# Mutating a minibinder against 2-phospho-L-lactate guanylyltransferase

The target was 2-phospho-L-lactate guanylyltransferase: MSVLLIPIAPLGRTKTRLRGCFSNEQLKELTVAMFKDLCNKLLNVNCFKEKIVYCNDKLILQLAEDFGLIGIKEVLTQPRKSFDDVIKDLNTIAIKKYNAEQTIFTFLDIILISAKNFNEINSLVKKNQLIICPAINSAGVSILGRNPPDIISTFFSHPKIPSLVALLNNAKEKGIDKIAIYDSFRASFDIDIKQDLVLAYEYLKIFNLTDTLTFRFLKQNLKLTLQKINANNNREFSFALKEED

The starting binder was: FDQKELEGYRIFALVRIDGNLYFVFVDKSNPDPEEEDMIILKLEKNPNGEYELVEISREEFEEVLRLLRSQ

Structure prediction before any mutation:
């Protein structure tokens, strides 16, 4: 059976590119909201052997346990581990403690992903060696499935090449030929920069996700809106601050 | 180290130091462990290419605990 793996960055470091929109306290609040929404969604996902959260934050670990997920503490070091090391360490837990036959990585900023998406990804990972969901906004990988879990190393921390490209190139080099590209907008939409939040707010409405804690947070705290640059050109847009109340 | 002694234990934390990976185990029923509740083992690759958990030196134990305390 597959193990679902959810690495979460330390709350003090999470989403630093979003600091222009939110205070550090608001970014922590957003991270908690996104995590709770993911946990609620995962209550309806029963296809995984285990669901493991890996992070430093004590509150997130407690919430994980409250939702029936496994919380494992990430111990922070100086210098910090690369993200590929975080992925490798969490993958090792899944293999050695939980006897994972496949591993599936997902991330907290994939806020539109559905229970149906998780079930489809689990079905694909049983039939393929590698499952890749491209991330739309970062040119990265939003979902990574591996069968067996150690079939290939990851390249999230590659200094020059987008992680998607590096992963695909390495797969070809290793002769991996059963690759499935998971084609889903909801699983591909990631949040990297502040402009992605404006789009996320609109997509949460479009997909009827307005009852989520993430939507509520954005409704209250997001100060950006979409504006046309030129009233006569529907293809030119900018992002502008809303008027403060 | 006898792997059967880990029955009833959960992984509390993972610590990486200088390329070595340390597993911190606690009793499954212990929600808020103290340092004396922890069993700390290192992941090593044996000559057969298989990974196993091995006992650690006092120096390694103290280093892992120091990192845990600094969190």
């Amino acid at each position: 059976m597959s193990v679902l793996l959810i690495p979460i960055a330390p709350l003090g470091r999470t989403k630093t590119r979003l600091r222009g929109c939110f205070s550090n306290e608001q970014l922590k609040e957003l991270t908690v909201a996104m995590f709770k929404d993911l946990c609620n969604k995962l209550l309806n996902v029963n296809c995984f052997k285990e669901k493991i959260v890996y992070c430093n934050d004590k509150l997130i670990l407690q919430l994980a346990e409250d939702f029936g997920l496994i919380g494992i503490k990430e111990v922070l070091t100086q210098p910090r581990k690369s993200f590929d090391d975080v992925i490798k360490d969490l993958n090792t837990i899944a293999i050695k403690k939980y006897n994972a036959e496949q591993t599936i990585f997902t991330f907290l900023d994939i806020i539109l992903i559905s229970a149906k998406n998780f079930n489809e990804i689990n079905s694909l990972v049983k039939k393929n060696q590698l499952i890749i969901c491209p991330a739309i906004n970062s040119a990265g990988v939003s979902i990574l499935g591996r069968n067996p879990p150690d079939i290939i190393s990851t390249f999230f921390s590659h200094p020059k090449i987008p992680s998607l490209v590096a992963l695909l190139n390495n797969a070809k080099e290793k002769g991996i030929d059963k690759i499935a590209i998971y084609d889903s907008f909801r699983a591909s939409f990631d949040i990297d920069i502040k402009q992605d939040l404006v789009l996320a707010y609109e997509y949460l409405k479009i997909f009827n996700l307005t009852d989520t804690l993430t939507f509520r947070f954005l409704k209250q705290n997001l100060k950006l809106t979409l504006q046309k640059i030129n009233a006569n050109n529907n293809r030119e847009f900018s992002f502008a601050l809303k008027e403060e109340d | 180290f006898d792997q059967k002694e880990l029955e009833g234990y959960r992984i509390f934390a993972l610590v990486r130091i200088d390329g070595n990976l340390y597993f911190v185990f606690v009793d499954k029923s212990n929600p808020d462990p103290e340092e004396e509740d922890m069993i700390i083992l290192k992941l090593e690759k044996n000559p057969n290419g298989e990974y196993e958990l091995v006992e650690i030196s006092r120096e390694e134990f103290e280093e892992v605990l120091r990192l845990l305390r600094s969190q």

Every structure and every effect on binding described here was computed, not measured.

## L to K at position 14, V to I at position 15

The first design changed neighbors in the binder's first strand. L14 lay against the target's Y54, D89 and I93 and shared a backbone hydrogen bond with its K73, while V15 touched target V75. Together, the mutations were expected to hurt binding, so the starting binder remained the baseline. No reliable complex emerged. A charge beside Y54 and I93 may have been costly, but neither mutation was tested alone.

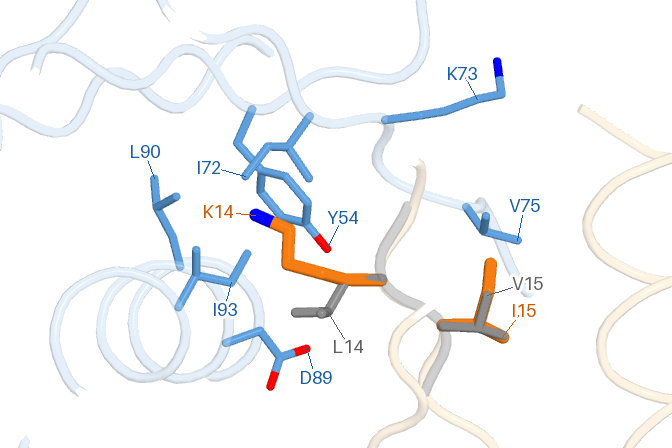
L to K at position 14 and V to I at position 15 on the baseline pose, with old side chains gray, new ones orange and target residues, including Y54, V75 and I93, blue. In every panel, a dashed line is a polar contact in that particular model; some don't hold up in repeat predictions, and the text doesn't count them.

## F to V at position 12

The binder's F12 met target K73 through a hydrogen bond between backbones. With valine there, predicted binding was about the same, and the baseline stood. The bond survived, as suits a main-chain contact, and binder L6 gained a backbone hydrogen bond to target K97.

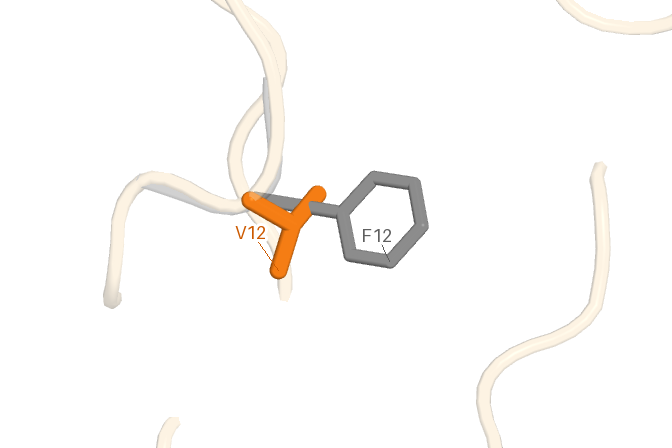
F to V at position 12, with no target residue close enough to draw.

## A to L at position 13

The small A13 rested against target K73. Leucine was expected to hurt and was dropped. The binder could not be placed with confidence, perhaps because the larger side chain crowded the paired strands.

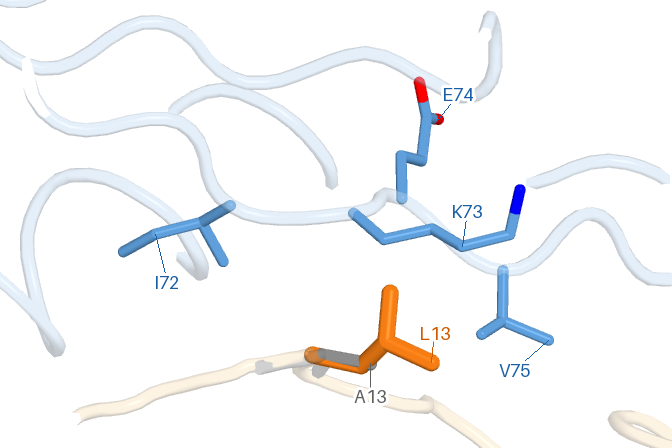
A to L at position 13 on the baseline pose, near target I72, K73, E74 and V75.

## L to R at position 14

Arginine replaced the leucine that touched the target's Y54, D89 and I93. This was expected to hurt, and leucine stayed. No dependable arrangement was found. Although D89 offered an opposite charge, the nonpolar surfaces beside it probably suited arginine poorly.

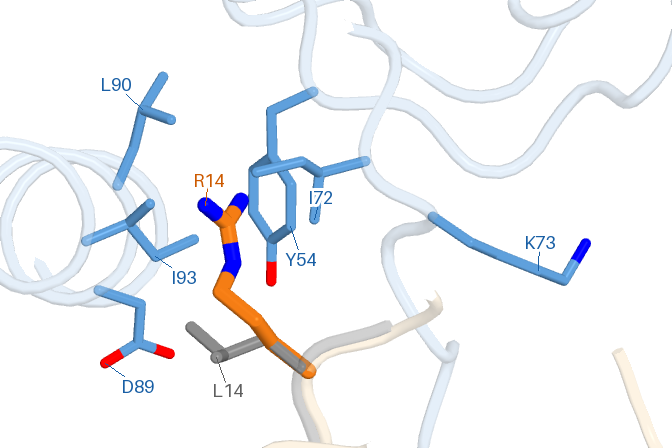
L to R at position 14 on the baseline pose, near target Y54, D89 and I93.

## Q to F at position 71

The binder's terminal Q71 hydrogen-bonded to target N56 and the backbone of L76, and lay against K73, V75 and L76. Phenylalanine was expected to hurt binding and was not kept. Its placement was uncertain, but a ring without hydrogen-bonding groups presumably could not replace glutamine's amide.

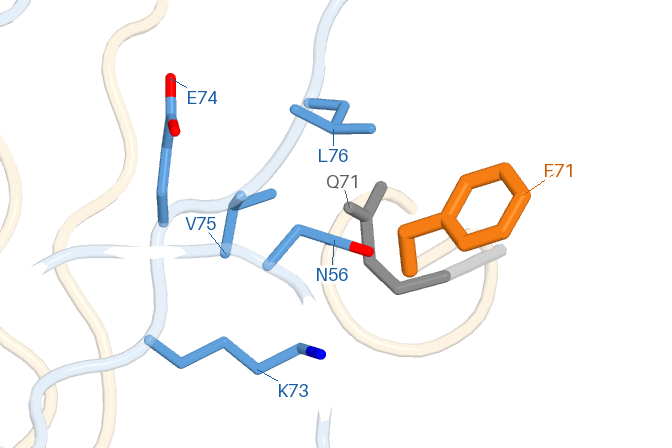
Q to F at position 71 on the baseline pose, near target N56, K73, V75 and L76.

## Y to R at position 51

Y51, in the binder's fourth strand, leaned on target K96. Arginine was expected to help greatly, and this design became the baseline. R51 made a backbone hydrogen bond to K96, while binder F23 and L43 gained contacts with target I93 and K96, respectively. Arginine and lysine are both positive, so the benefit more likely came from a closer fit of the surrounding sheet than from attraction between them.

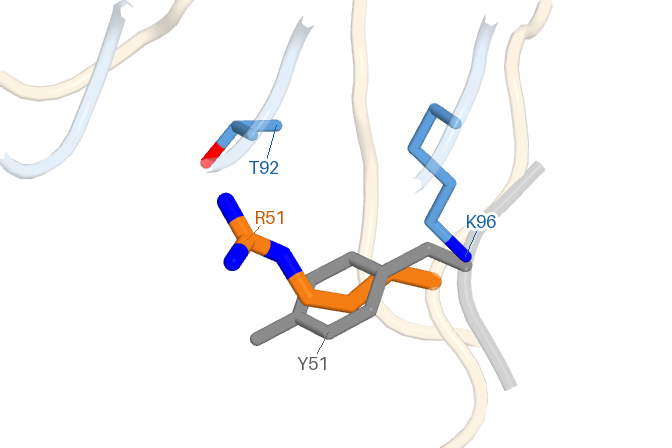
Y to R at position 51, beside target T92 and K96.

## L to I at position 14, L to S at position 67

In the new baseline, L14 touched target Y54, D89 and I93, and its backbone bonded to both K73 and V75. The binder's helical L67 only grazed target V75 and T77. The paired mutations were expected to hurt badly and were discarded. Without a credible complex, the effect of isoleucine's different branching could not be separated from that of a small, polar serine.

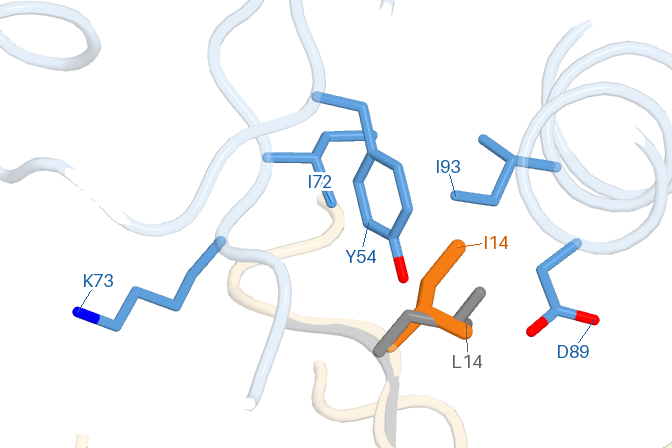
L to I at position 14 on the baseline pose, near target Y54, D89 and I93.

## Q to V at position 71

Valine replaced the glutamine that hydrogen-bonded to target N56 and L76. The mutation was expected to hurt severely, so Q71 remained. The binder had no convincing placement. Like phenylalanine, valine lacks an amide, which suggested that this site needed polar bonds as well as packing.

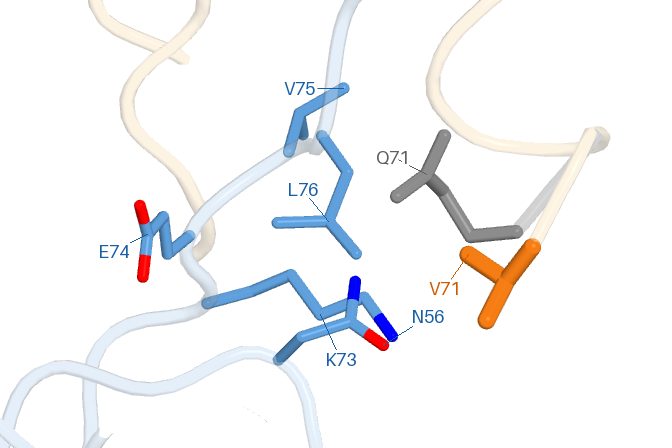
Q to V at position 71 on the baseline pose, near target N56, V75 and L76.

## R to L at position 10

R10, in the binder's first strand, only brushed target K97. Leucine was expected to hurt considerably and was set aside. L10 made no consistent target contact, and binder F23 lost its contact with target I93. The effect may have been indirect, since arginine's own faint contact did not explain it.

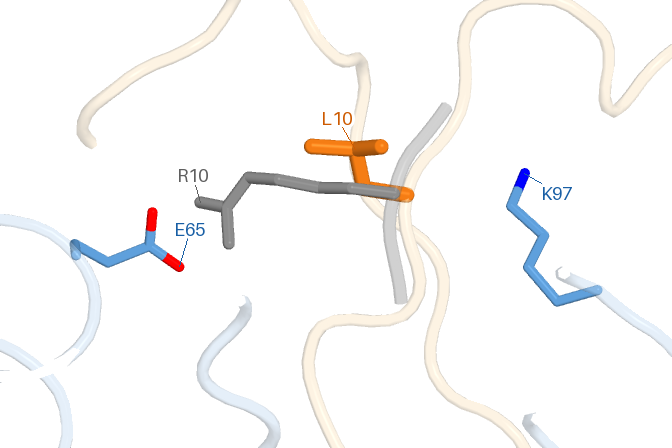
R to L at position 10, with target E65 and K97.

## L to Y at position 14

This design put tyrosine where leucine met target Y54, D89 and I93. It was expected to hurt a great deal, leaving the baseline unchanged. No trustworthy complex was predicted, possibly because the ring was too bulky for the space beside the paired backbones.

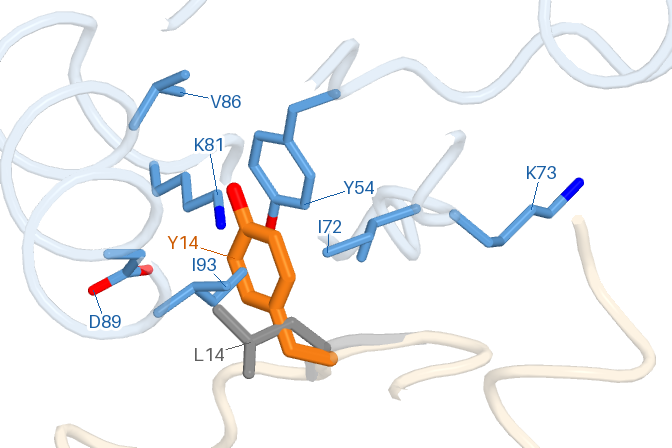
L to Y at position 14 on the baseline pose, near target Y54, V86, D89 and I93.

## L to R at position 14, alongside R51

Arginine again replaced the leucine facing target Y54, D89 and I93, now in a binder carrying R51. It was expected to hurt sharply and was dropped. The binder's position was again unresolved, consistent with a site unsuited to long, charged side chains.

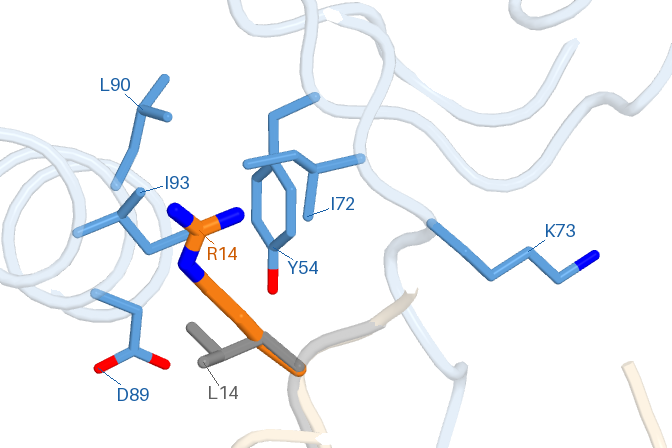
L to R at position 14 on the baseline pose, near target Y54, D89, L90 and I93.

## L to M at position 67

Methionine replaced the helix leucine that skimmed target V75 and T77. This was expected to hurt substantially, so L67 stayed. M67 settled against V75, but binder L14 lost its backbone hydrogen bond to that same target residue. The added packing may have come at the expense of strand pairing.

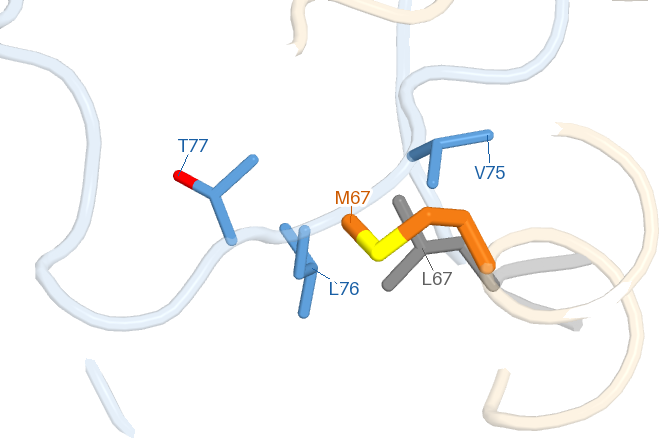
L to M at position 67, beside target V75, L76 and T77.

## L to V at position 14

Valine shortened the side chain that touched target Y54, D89 and I93. The mutation was expected to help and joined the baseline. V14 kept its contacts with Y54 and I93 and its backbone bonds to target K73 and V75. It no longer reached D89, and binder I11 lost a contact with I93. A compact nonpolar group plausibly filled the site without pressing against the charged aspartate.

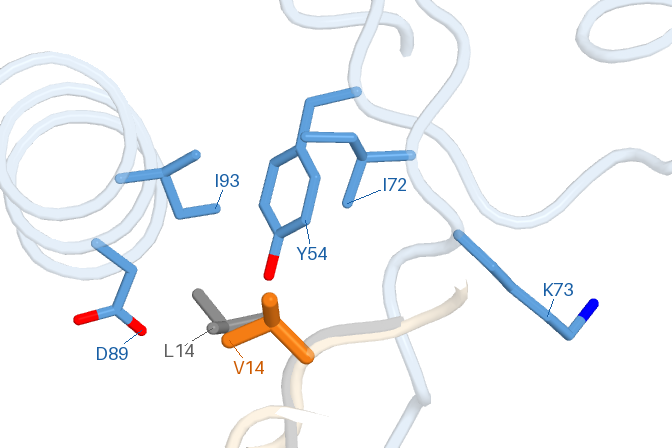
L to V at position 14, beside target Y54, K73, D89 and I93.

## F to Y at position 12

Tyrosine added a hydroxyl to F12, whose backbone bonded to target K73. It was expected to make little difference and was not carried forward. The bond persisted, as it had with valine, suggesting that the side chain mattered little here.

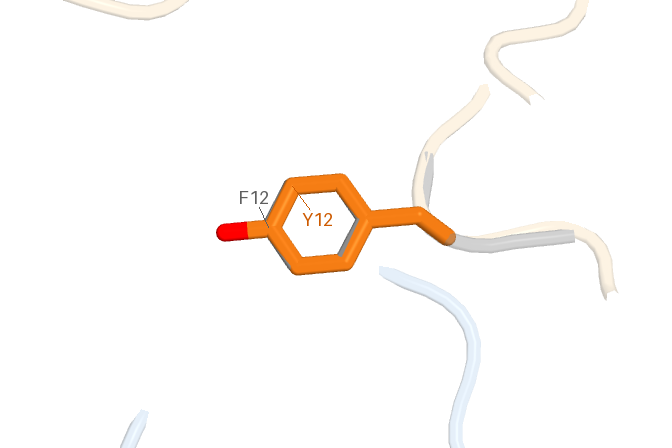
F to Y at position 12, with no target residue near enough to show.

## L to F at position 21

L21, in the binder's second strand, sat against target D89 and T92. Phenylalanine was expected to hurt heavily, and leucine was retained. No clear binding arrangement emerged. The rigid ring may have been too large to fit against the target's helix.

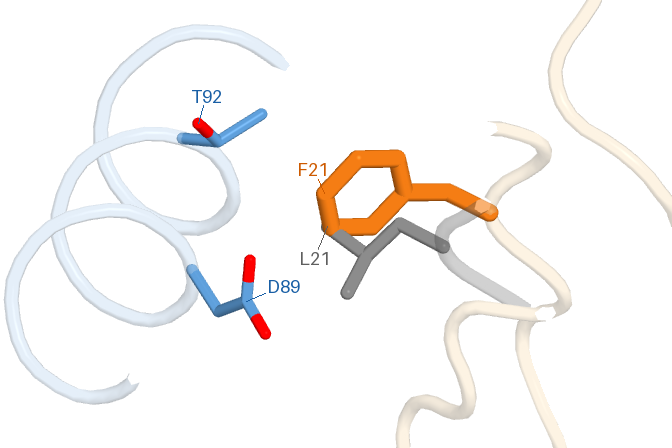
L to F at position 21, with target D89 and T92.

## Q to E at position 3, L to F at position 53

The binder's loop residue Q3 scarcely reached target K96, and L53, in its fourth strand, had no lasting target contact. Together, the mutations were expected to help, and both entered the baseline. E3 formed a salt bridge with K96, and F53 lay against the same lysine. Binder V14 gained a backbone hydrogen bond to target Y54, while binder Y9 lost one to target K97. Lysine has a charged tip and a hydrocarbon stem, so the acid, the ring or both could have contributed.

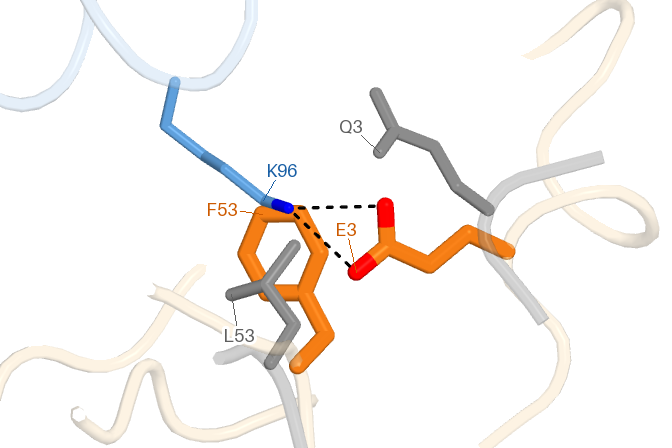
Q to E at position 3 and L to F at position 53, around target K96.

## V to E at position 14

V14 touched target I93, and its backbone bonded to target Y54, K73 and V75. Glutamate was expected to hurt greatly, so valine stayed. The complex could not be modelled reliably. An acid was probably unwelcome beside nonpolar I93 and the target's negatively charged D89.

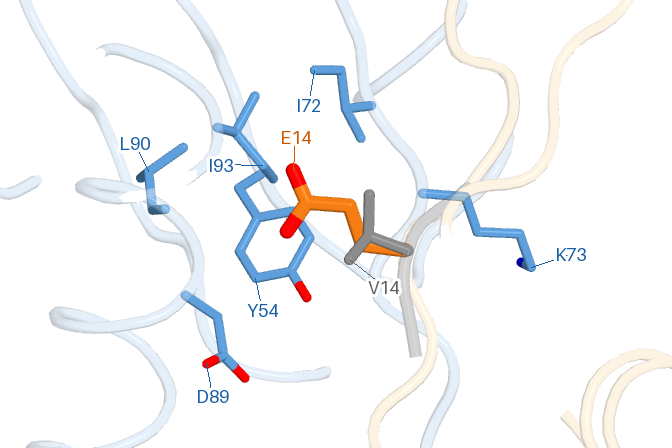
V to E at position 14 on the baseline pose, near target Y54, D89 and I93.

## What the predictions favored

The best design carried E3, V14, R51 and F53, and its confidently modelled interface was expected to bind far better than the start: FDEKELEGYRIFAVVRIDGNLYFVFVDKSNPDPEEEDMIILKLEKNPNGEREFVEISREEFEEVLRLLRSQ

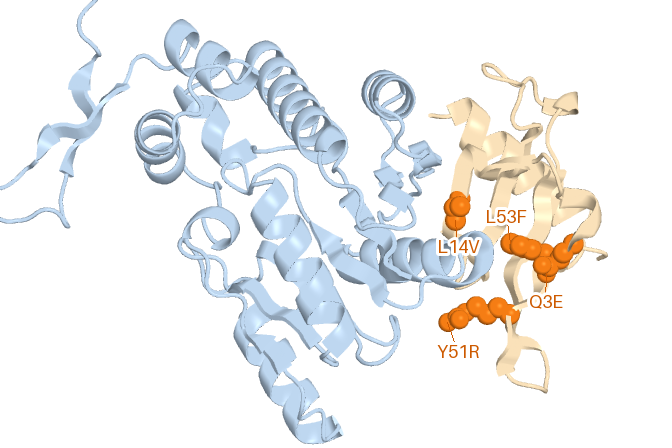
The final complex, with the target pale blue, the binder pale orange and side chains that differ from the start as orange spheres.

The predictions favored a binder strand paired with target K73 and V75 through the backbones of positions 12 and 14. Position 12 accepted F, V or Y, while position 13 preferred alanine to leucine. Position 14 did best with a compact, nonpolar valine facing target I93.

Along the target's helix, the preferred binder had leucine at 21, arginine at 51, and an acid at 3 together with an aromatic ring at 53 around target K96. Binder R16 also formed a salt bridge with target D89, though it was never varied. At position 71, the predictions favored glutamine's hydrogen bonds to target N56 and L76.

They argued against charge or bulk at binder position 14, larger side chains at 13 and 21, and nonpolar replacements at 71. Even R10 and L67, which hardly met the target, were best left in place.